Engineer: The target is an HTH LytTR-type domain-containing protein from Spirosoma: MRKQLLDVDQVMYALGNGNYSNLYFSNGTTELTSHTLKWYETGYPTLVRISKSAMINPRYIKGGIKITSATTYITMHTGVQIAISRRRVKRVFFALRRIGGVI

The starting design is a 79-residue minibinder: DEEEEMEEPLDFLEEMLNVKDENKIKLMFVLLEAIFEDIRSPRHMRRFRSIVRRFADHVAANNPKFRGRAEALRRRVFQ

Predicted starting complex, target first:
Amino acid sequence: MRKQLLDVDQVMYALGNGNYSNLYFSNGTTELTSHTLKWYETGYPTLVRISKSAMINPRYIKGGIKITSATTYITMHTGVQIAISRRRVKRVFFALRRIGGVI
Amino acid sequence: DEEEEMEEPLDFLEEMLNVKDENKIKLMFVLLEAIFEDIRSPRHMRRFRSIVRRFADHVAANNPKFRGRAEALRRRVFQ
Repeated sequence: MRKQLLDVDQVMYALGNGNYSNLYFSNGTTELTSHTLKWYETGYPTLVRISKSAMINPRYIKGGIKITSATTYITMHTGVQIAISRRRVKRVFFALRRIGGVI
Repeated sequence: DEEEEMEEPLDFLEEMLNVKDENKIKLMFVLLEAIFEDIRSPRHMRRFRSIVRRFADHVAANNPKFRGRAEALRRRVFQ
């Protein structure tokens, strides 16, 4: 099994897919990889885990955390909205604030 | 070190006591509720309760739609 170097600056967000992850890149492409989100969370500290099923790269966020009656989410610069789990909102908020004051 | 970890969240909450934006008010409630569960020292709890009182007073006076939620938070924290 070969470890592939990842240019994390090109990853916008990652979504869990069973035992795999889908990486979404800034050039509009996707890659299905054989690693879990936990693997990326441990190895790539610039990515922020926002739920069991999602990580984001703060570089590609458009706007701050939004709260509705049904959900809490963050919007990527492409317009994609990704849900933040309730138990992670505090951790996610302060991680994003340290990077650039996103609210 | 755990006391230092709580200082940044409490400092931020104090900065945000007078927010007017409804999304930021909602975020403040979420943060206050989460931080309440993490407080371990009486000193931090005293500071936190002061923050909650001031935030709840501000919200009740300035944003009637959140008055009920502010009162519920105050009751939970001060019981």

Where do they meet?

Analyst: The binder's first two helices cover a target helix bearing Val89, Lys90, Phe93, Phe94 and Arg97, and a loop around Ile67. All structures and outcomes here come from computation, not experiment.

Engineer: Each step builds on the best design so far, the parent. Suppose someone swaps in F36Q. Is that an upgrade?

Analyst: No, a predicted downgrade. In binder helix 2, neither phenylalanine nor glutamine steadily touches the target here. Binder Glu8 loses its salt bridge to target Arg97, so the effect may be indirect.

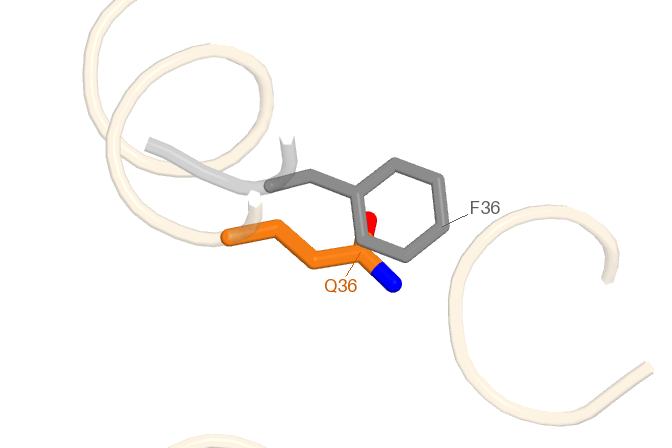
F36Q appears with the old side chain gray and the new orange; target residues, otherwise blue, are too distant to draw. These views use one predicted model apiece and draw its polar contacts as dashes; the discussion ignores those that don't recur across predictions.

Engineer: What is the net effect of F12L+M16Y+A34Q+I35W?

Analyst: Essentially none is predicted, so the parent stays. Binder Leu12 keeps phenylalanine's contacts with target Phe93, Phe94 and Arg97. Binder Tyr16 and Trp35 add packing against Phe93, and Gln34 hydrogen-bonds to the target backbone at Arg86 and Lys90, without overall benefit.

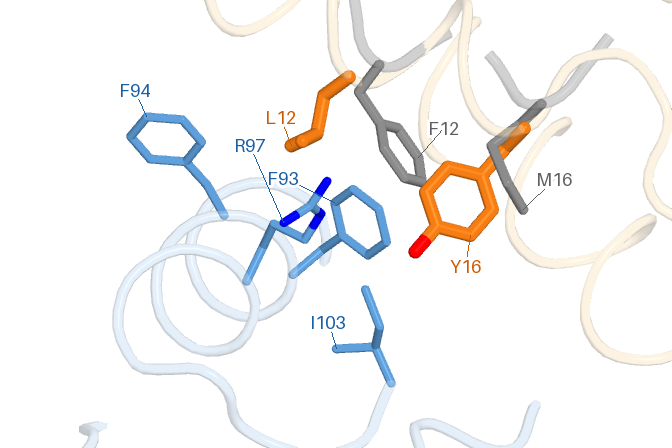
F12L+M16Y is shown with target Phe93, Phe94, Arg97 and Ile103.

Engineer: Could E15D+K24R+K26F+E33R cost the binder some grip?

Analyst: Yes, the predicted grip loosens sharply. In the parent, Glu15 pairs with target Arg97 and Lys26 lies against target Ile67. The variant has no reliable placement, and no single swap can be blamed.

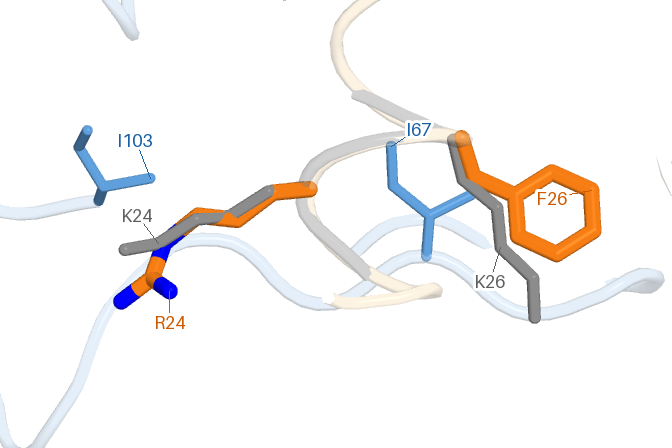
K26F+K24R is overlaid on the parent's pose beside target Ile67 and Ile103.

Engineer: Is the binder improved by F12Q+L31D+A34Q+D38E?

Analyst: It appears not; predicted binding worsens greatly, with no dependable docking. Binder Phe12 and Leu31 both cover target Phe93 in the parent, and polar replacements plausibly suit that ring poorly.

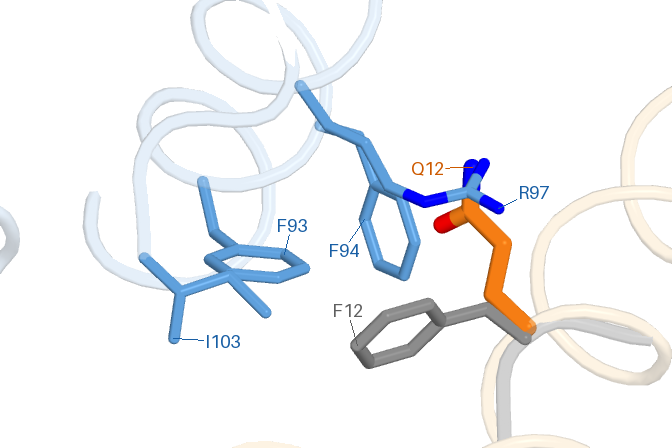
F12Q is overlaid on the parent's pose near target Phe93, Phe94 and Arg97.

Engineer: Is E8K+N23K+L31Y+E33Q deleterious to binding?

Analyst: Yes, severely in the prediction, which leaves the pose uncertain. Binder Glu8 reverses charge beside target Arg97 and Arg98, while Asn23, which hydrogen-bonds to the target loop, and the packed Leu31 are replaced. Any of these could contribute.

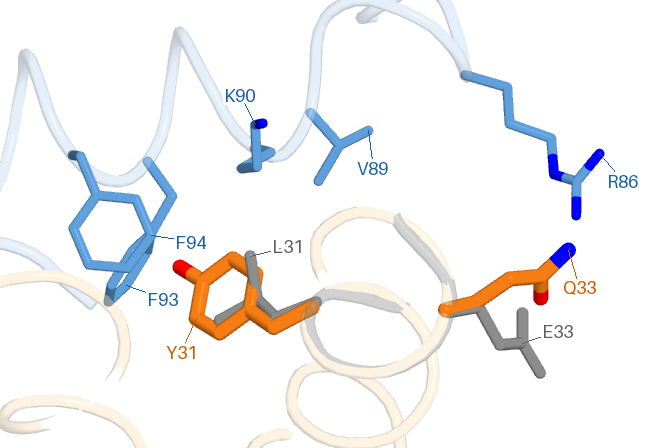
L31Y+E33Q is overlaid on the parent's pose near target Arg86, Lys90 and Phe93.

Engineer: Would E8N alone be an upgrade?

Analyst: No, a large predicted downgrade, without a trustworthy pose. Neutral asparagine cannot reproduce glutamate's salt bridges from helix 1 to target Arg97 and Arg98, suggesting that charge or reach matters here.

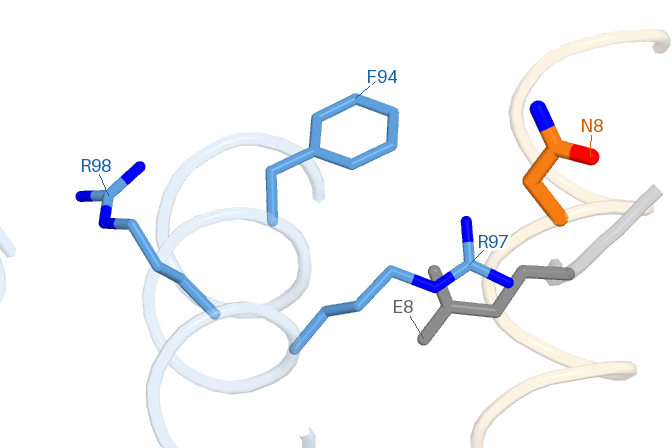
E8N is shown with target Phe94, Arg97 and Arg98.

Engineer: What is the net effect of K24E?

Analyst: A large net loss in predicted binding. Lys24, on binder helix 2, only grazes target Ile103, and glutamate makes no lasting contact. The contacts do not explain so large a drop.

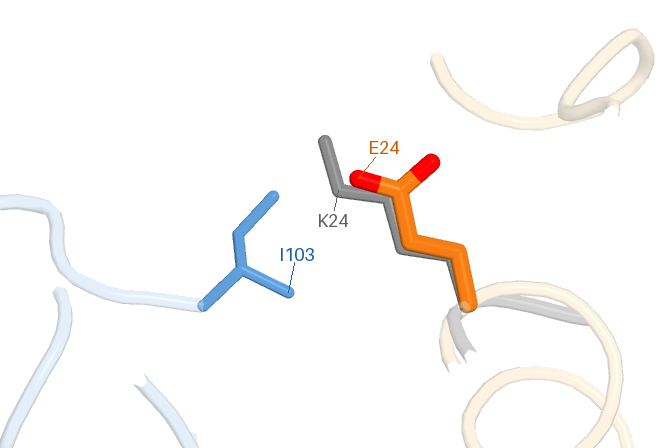
K24E is shown with target Ile103.

Engineer: Could P9M+F12Y+M16Q+K26R loosen the grip?

Analyst: No, the modelled grip tightens, and this becomes the parent. On binder helix 1, Met9 keeps proline's contact with target Phe94 and also reaches Lys90. Binder Tyr12 and Arg26 retain their predecessors' partners, Gln16 makes no steady contact, and Glu8 loses its bridge to target Arg97. Methionine's flexible reach may help, but its contribution is not isolated.

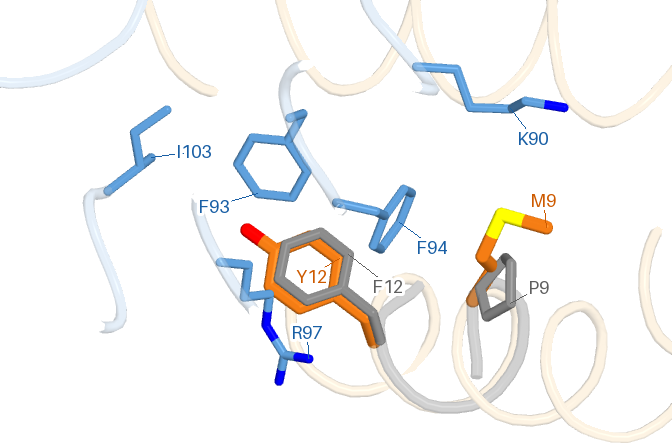
F12Y+P9M is shown with target Lys90, Phe93, Phe94 and Arg97.

Engineer: Is this parent improved by L31Y?

Analyst: It appears not; computed binding worsens greatly. Leu31, on binder helix 2, nestles against target Lys90, Phe93 and Phe94. Tyrosine yields no convincing pose, perhaps because its rigid ring needs more room.

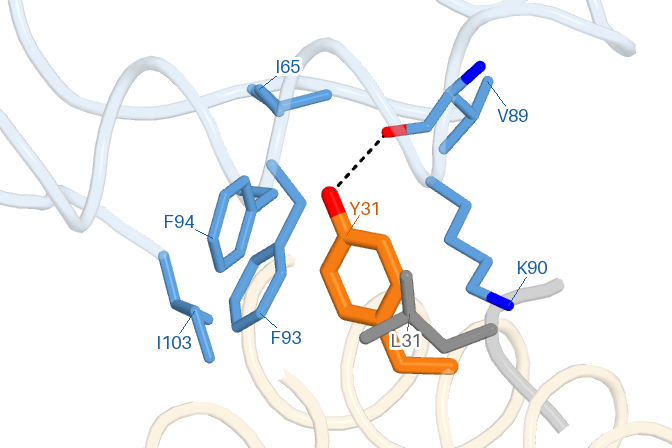
L31Y is shown with target Lys90, Phe93 and Phe94.

Engineer: Is E8D+N23W+L27V+D38W deleterious?

Analyst: Yes, it is predicted to be highly so, and the placement is unresolved. Tryptophans remove the binder's Asn23 amide, which holds the target loop, and the Asp38 charge, which pairs with target Lys90. Valine also shortens binder Leu27 beside target Ile67 and Phe93.

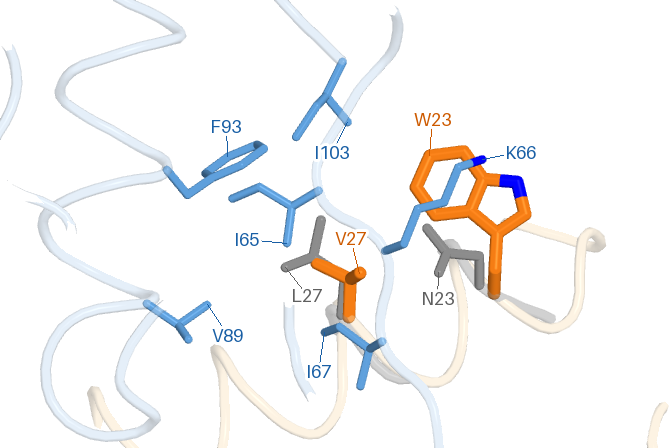
N23W+L27V is overlaid on the parent's pose near target Ile65, Ile67 and Phe93.

Engineer: Suppose someone swaps in E15D+N23Q+L27A+A34E. An upgrade?

Analyst: No, a steep predicted downgrade, with no settled pose. Alanine strips most of binder Leu27's hydrophobic surface, and glutamine lengthens the side chain facing the target loop. Either could hurt, as could the accompanying swaps.

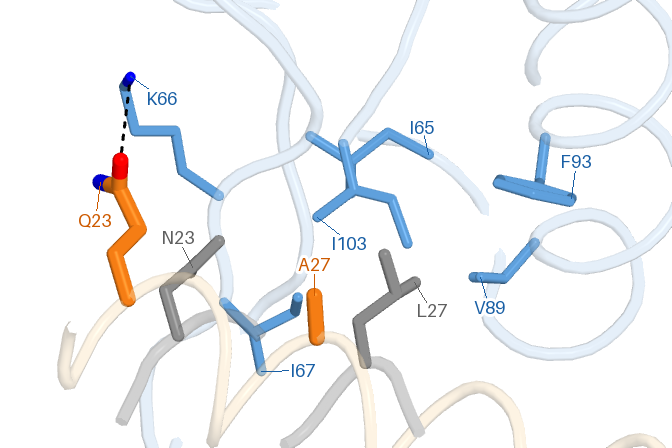
L27A+N23Q is shown with target Ile65, Lys66, Ile67 and Phe93.

Engineer: What is the net effect of R26E?

Analyst: No appreciable effect is predicted, and Arg26 stays. Both side chains rest against target Ile67 from helix 2, so their carbon stems probably matter more than their charge.

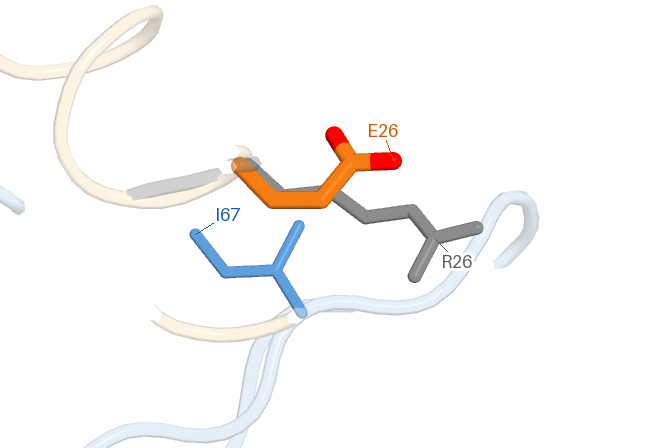
R26E is shown with target Ile67.

Engineer: Could E8Q+Y12W+N23Y+L27Y cost some grip?

Analyst: Yes, the expected grip loosens greatly. The binder loses Glu8's charge and puts larger rings where the parent meets target Ile67 and Phe93. Crowding is plausible, but there is no reliable pose to confirm it.

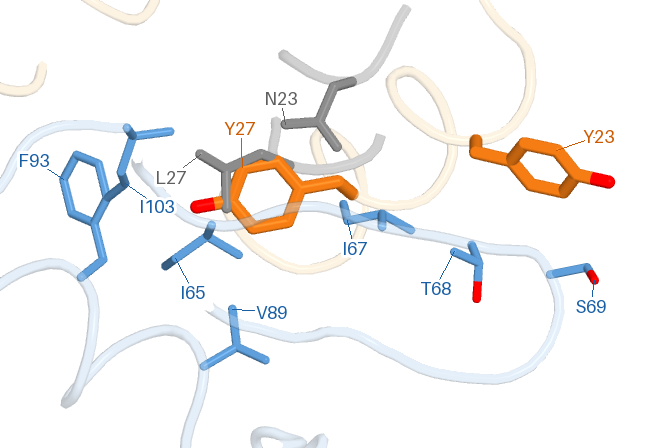
L27Y+N23Y is shown with target Ile65, Ile67 and Phe93.

Engineer: Is the binder improved by L31W?

Analyst: It appears not; predicted binding is far worse and the docking uncertain. Like tyrosine, tryptophan seems too bulky for leucine's place against target Lys90, Phe93 and Phe94.

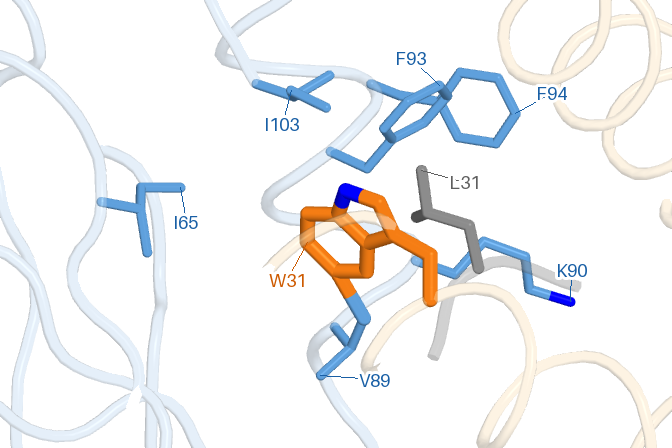
L31W is shown with target Lys90, Phe93 and Phe94.

Engineer: Is Y12L+R26F+L27W+I35D deleterious?

Analyst: Yes, strongly in the prediction, with no clear binding arrangement. Rings replace binder Arg26 and Leu27 against target Ile67, and aspartate replaces Ile35 against target Lys90. The loop may be crowded, though these effects cannot be separated.

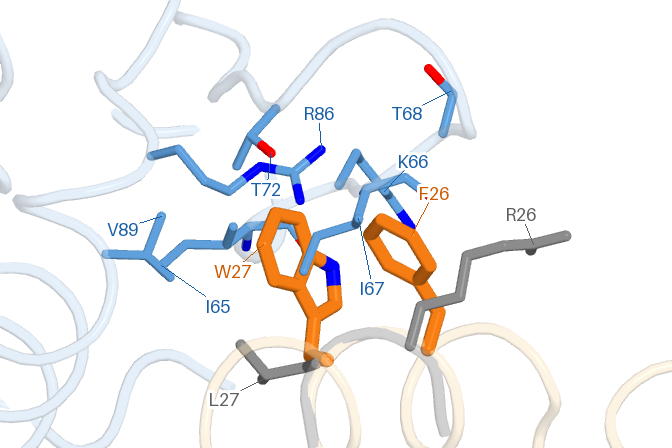
L27W+R26F is overlaid on the parent's pose near target Ile65, Ile67 and Val89.

Engineer: Would swapping in A34D be an upgrade?

Analyst: Yes, a predicted upgrade, and it is carried forward. Alanine on helix 2 sits against target Lys90, whereas aspartate only brushes it, though their opposite charges may attract. The interface also shifts: binder Glu5 and Glu8 gain packing against target Phe94, and Glu8 regains its Arg97 bridge. Binder Tyr12 leaves Phe94 and Arg97, and binder Leu27 leaves Phe93.

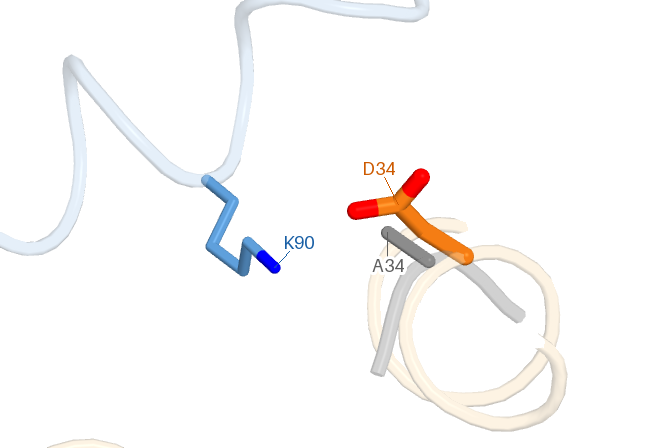
A34D is shown with target Lys90.

Engineer: What is the net effect of N23Q on this parent?

Analyst: A large net loss in computed binding. Binder Asn23 hydrogen-bonds to the target backbone at Ile65 and Ile67 and leans on Lys66. Glutamine keeps only the Ile67 bond, and binder Tyr12 loses contact with target Ile103. The extra carbon probably puts the amide out of register with the loop.

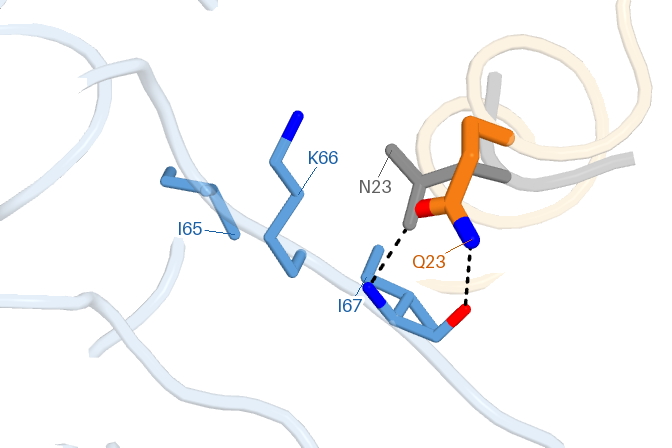
N23Q is shown with target Ile65, Lys66 and Ile67.

Engineer: Could V30I cost the binder some grip?

Analyst: Yes, the predicted grip loosens sharply. On helix 2, isoleucine keeps valine's contacts with target Ile67 and Val89 and adds Arg86, which also gains a salt bridge with binder Glu33. However, binder Glu8 loses target Phe94 and Arg97. The added bulk may shift the binder at helix 1's expense.

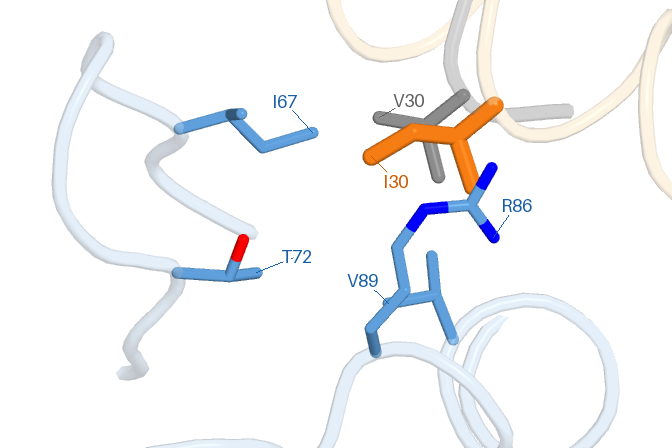
V30I is shown with target Ile67, Thr72, Arg86 and Val89.

Engineer: Which design is best overall?

Analyst: The one carrying P9M+F12Y+M16Q+K26R+A34D, predicted to bind far better than the start, with a confidently modelled interface: DEEEEMEEMLDYLEEQLNVKDENKIRLMFVLLEDIFEDIRSPRHMRRFRSIVRRFADHVAANNPKFRGRAEALRRRVFQ

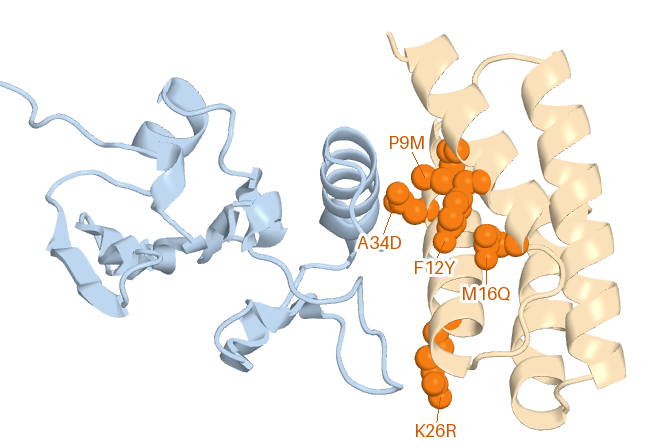
The whole complex shows the target pale blue, the binder pale orange and the side chains changed from the start as orange spheres.

Engineer: What does this target want from a binder?

Analyst: At the target's Ile65 to Ile67 loop, the predictions favor asparagine at binder position 23 for backbone hydrogen bonds, with Leu27 and Val30 packing against Ile67. Binder position 26 accepts a long side chain of either charge.

Over target Phe93 and Phe94, they favor nonpolar surface, supplied by binder Met9 and Tyr12, with Glu5 also against Phe94. Around that patch they favor acidic binder residues: Glu8 facing target Arg97, and Asp34 and Asp38 near target Lys90.

They argue against tyrosine or tryptophan at binder position 31, even slight enlargement of Asn23 or Val30, and the swaps E8N, K24E and F36Q. Added contacts alone do not ensure better predicted binding; close fit and complementary charge appear to matter more.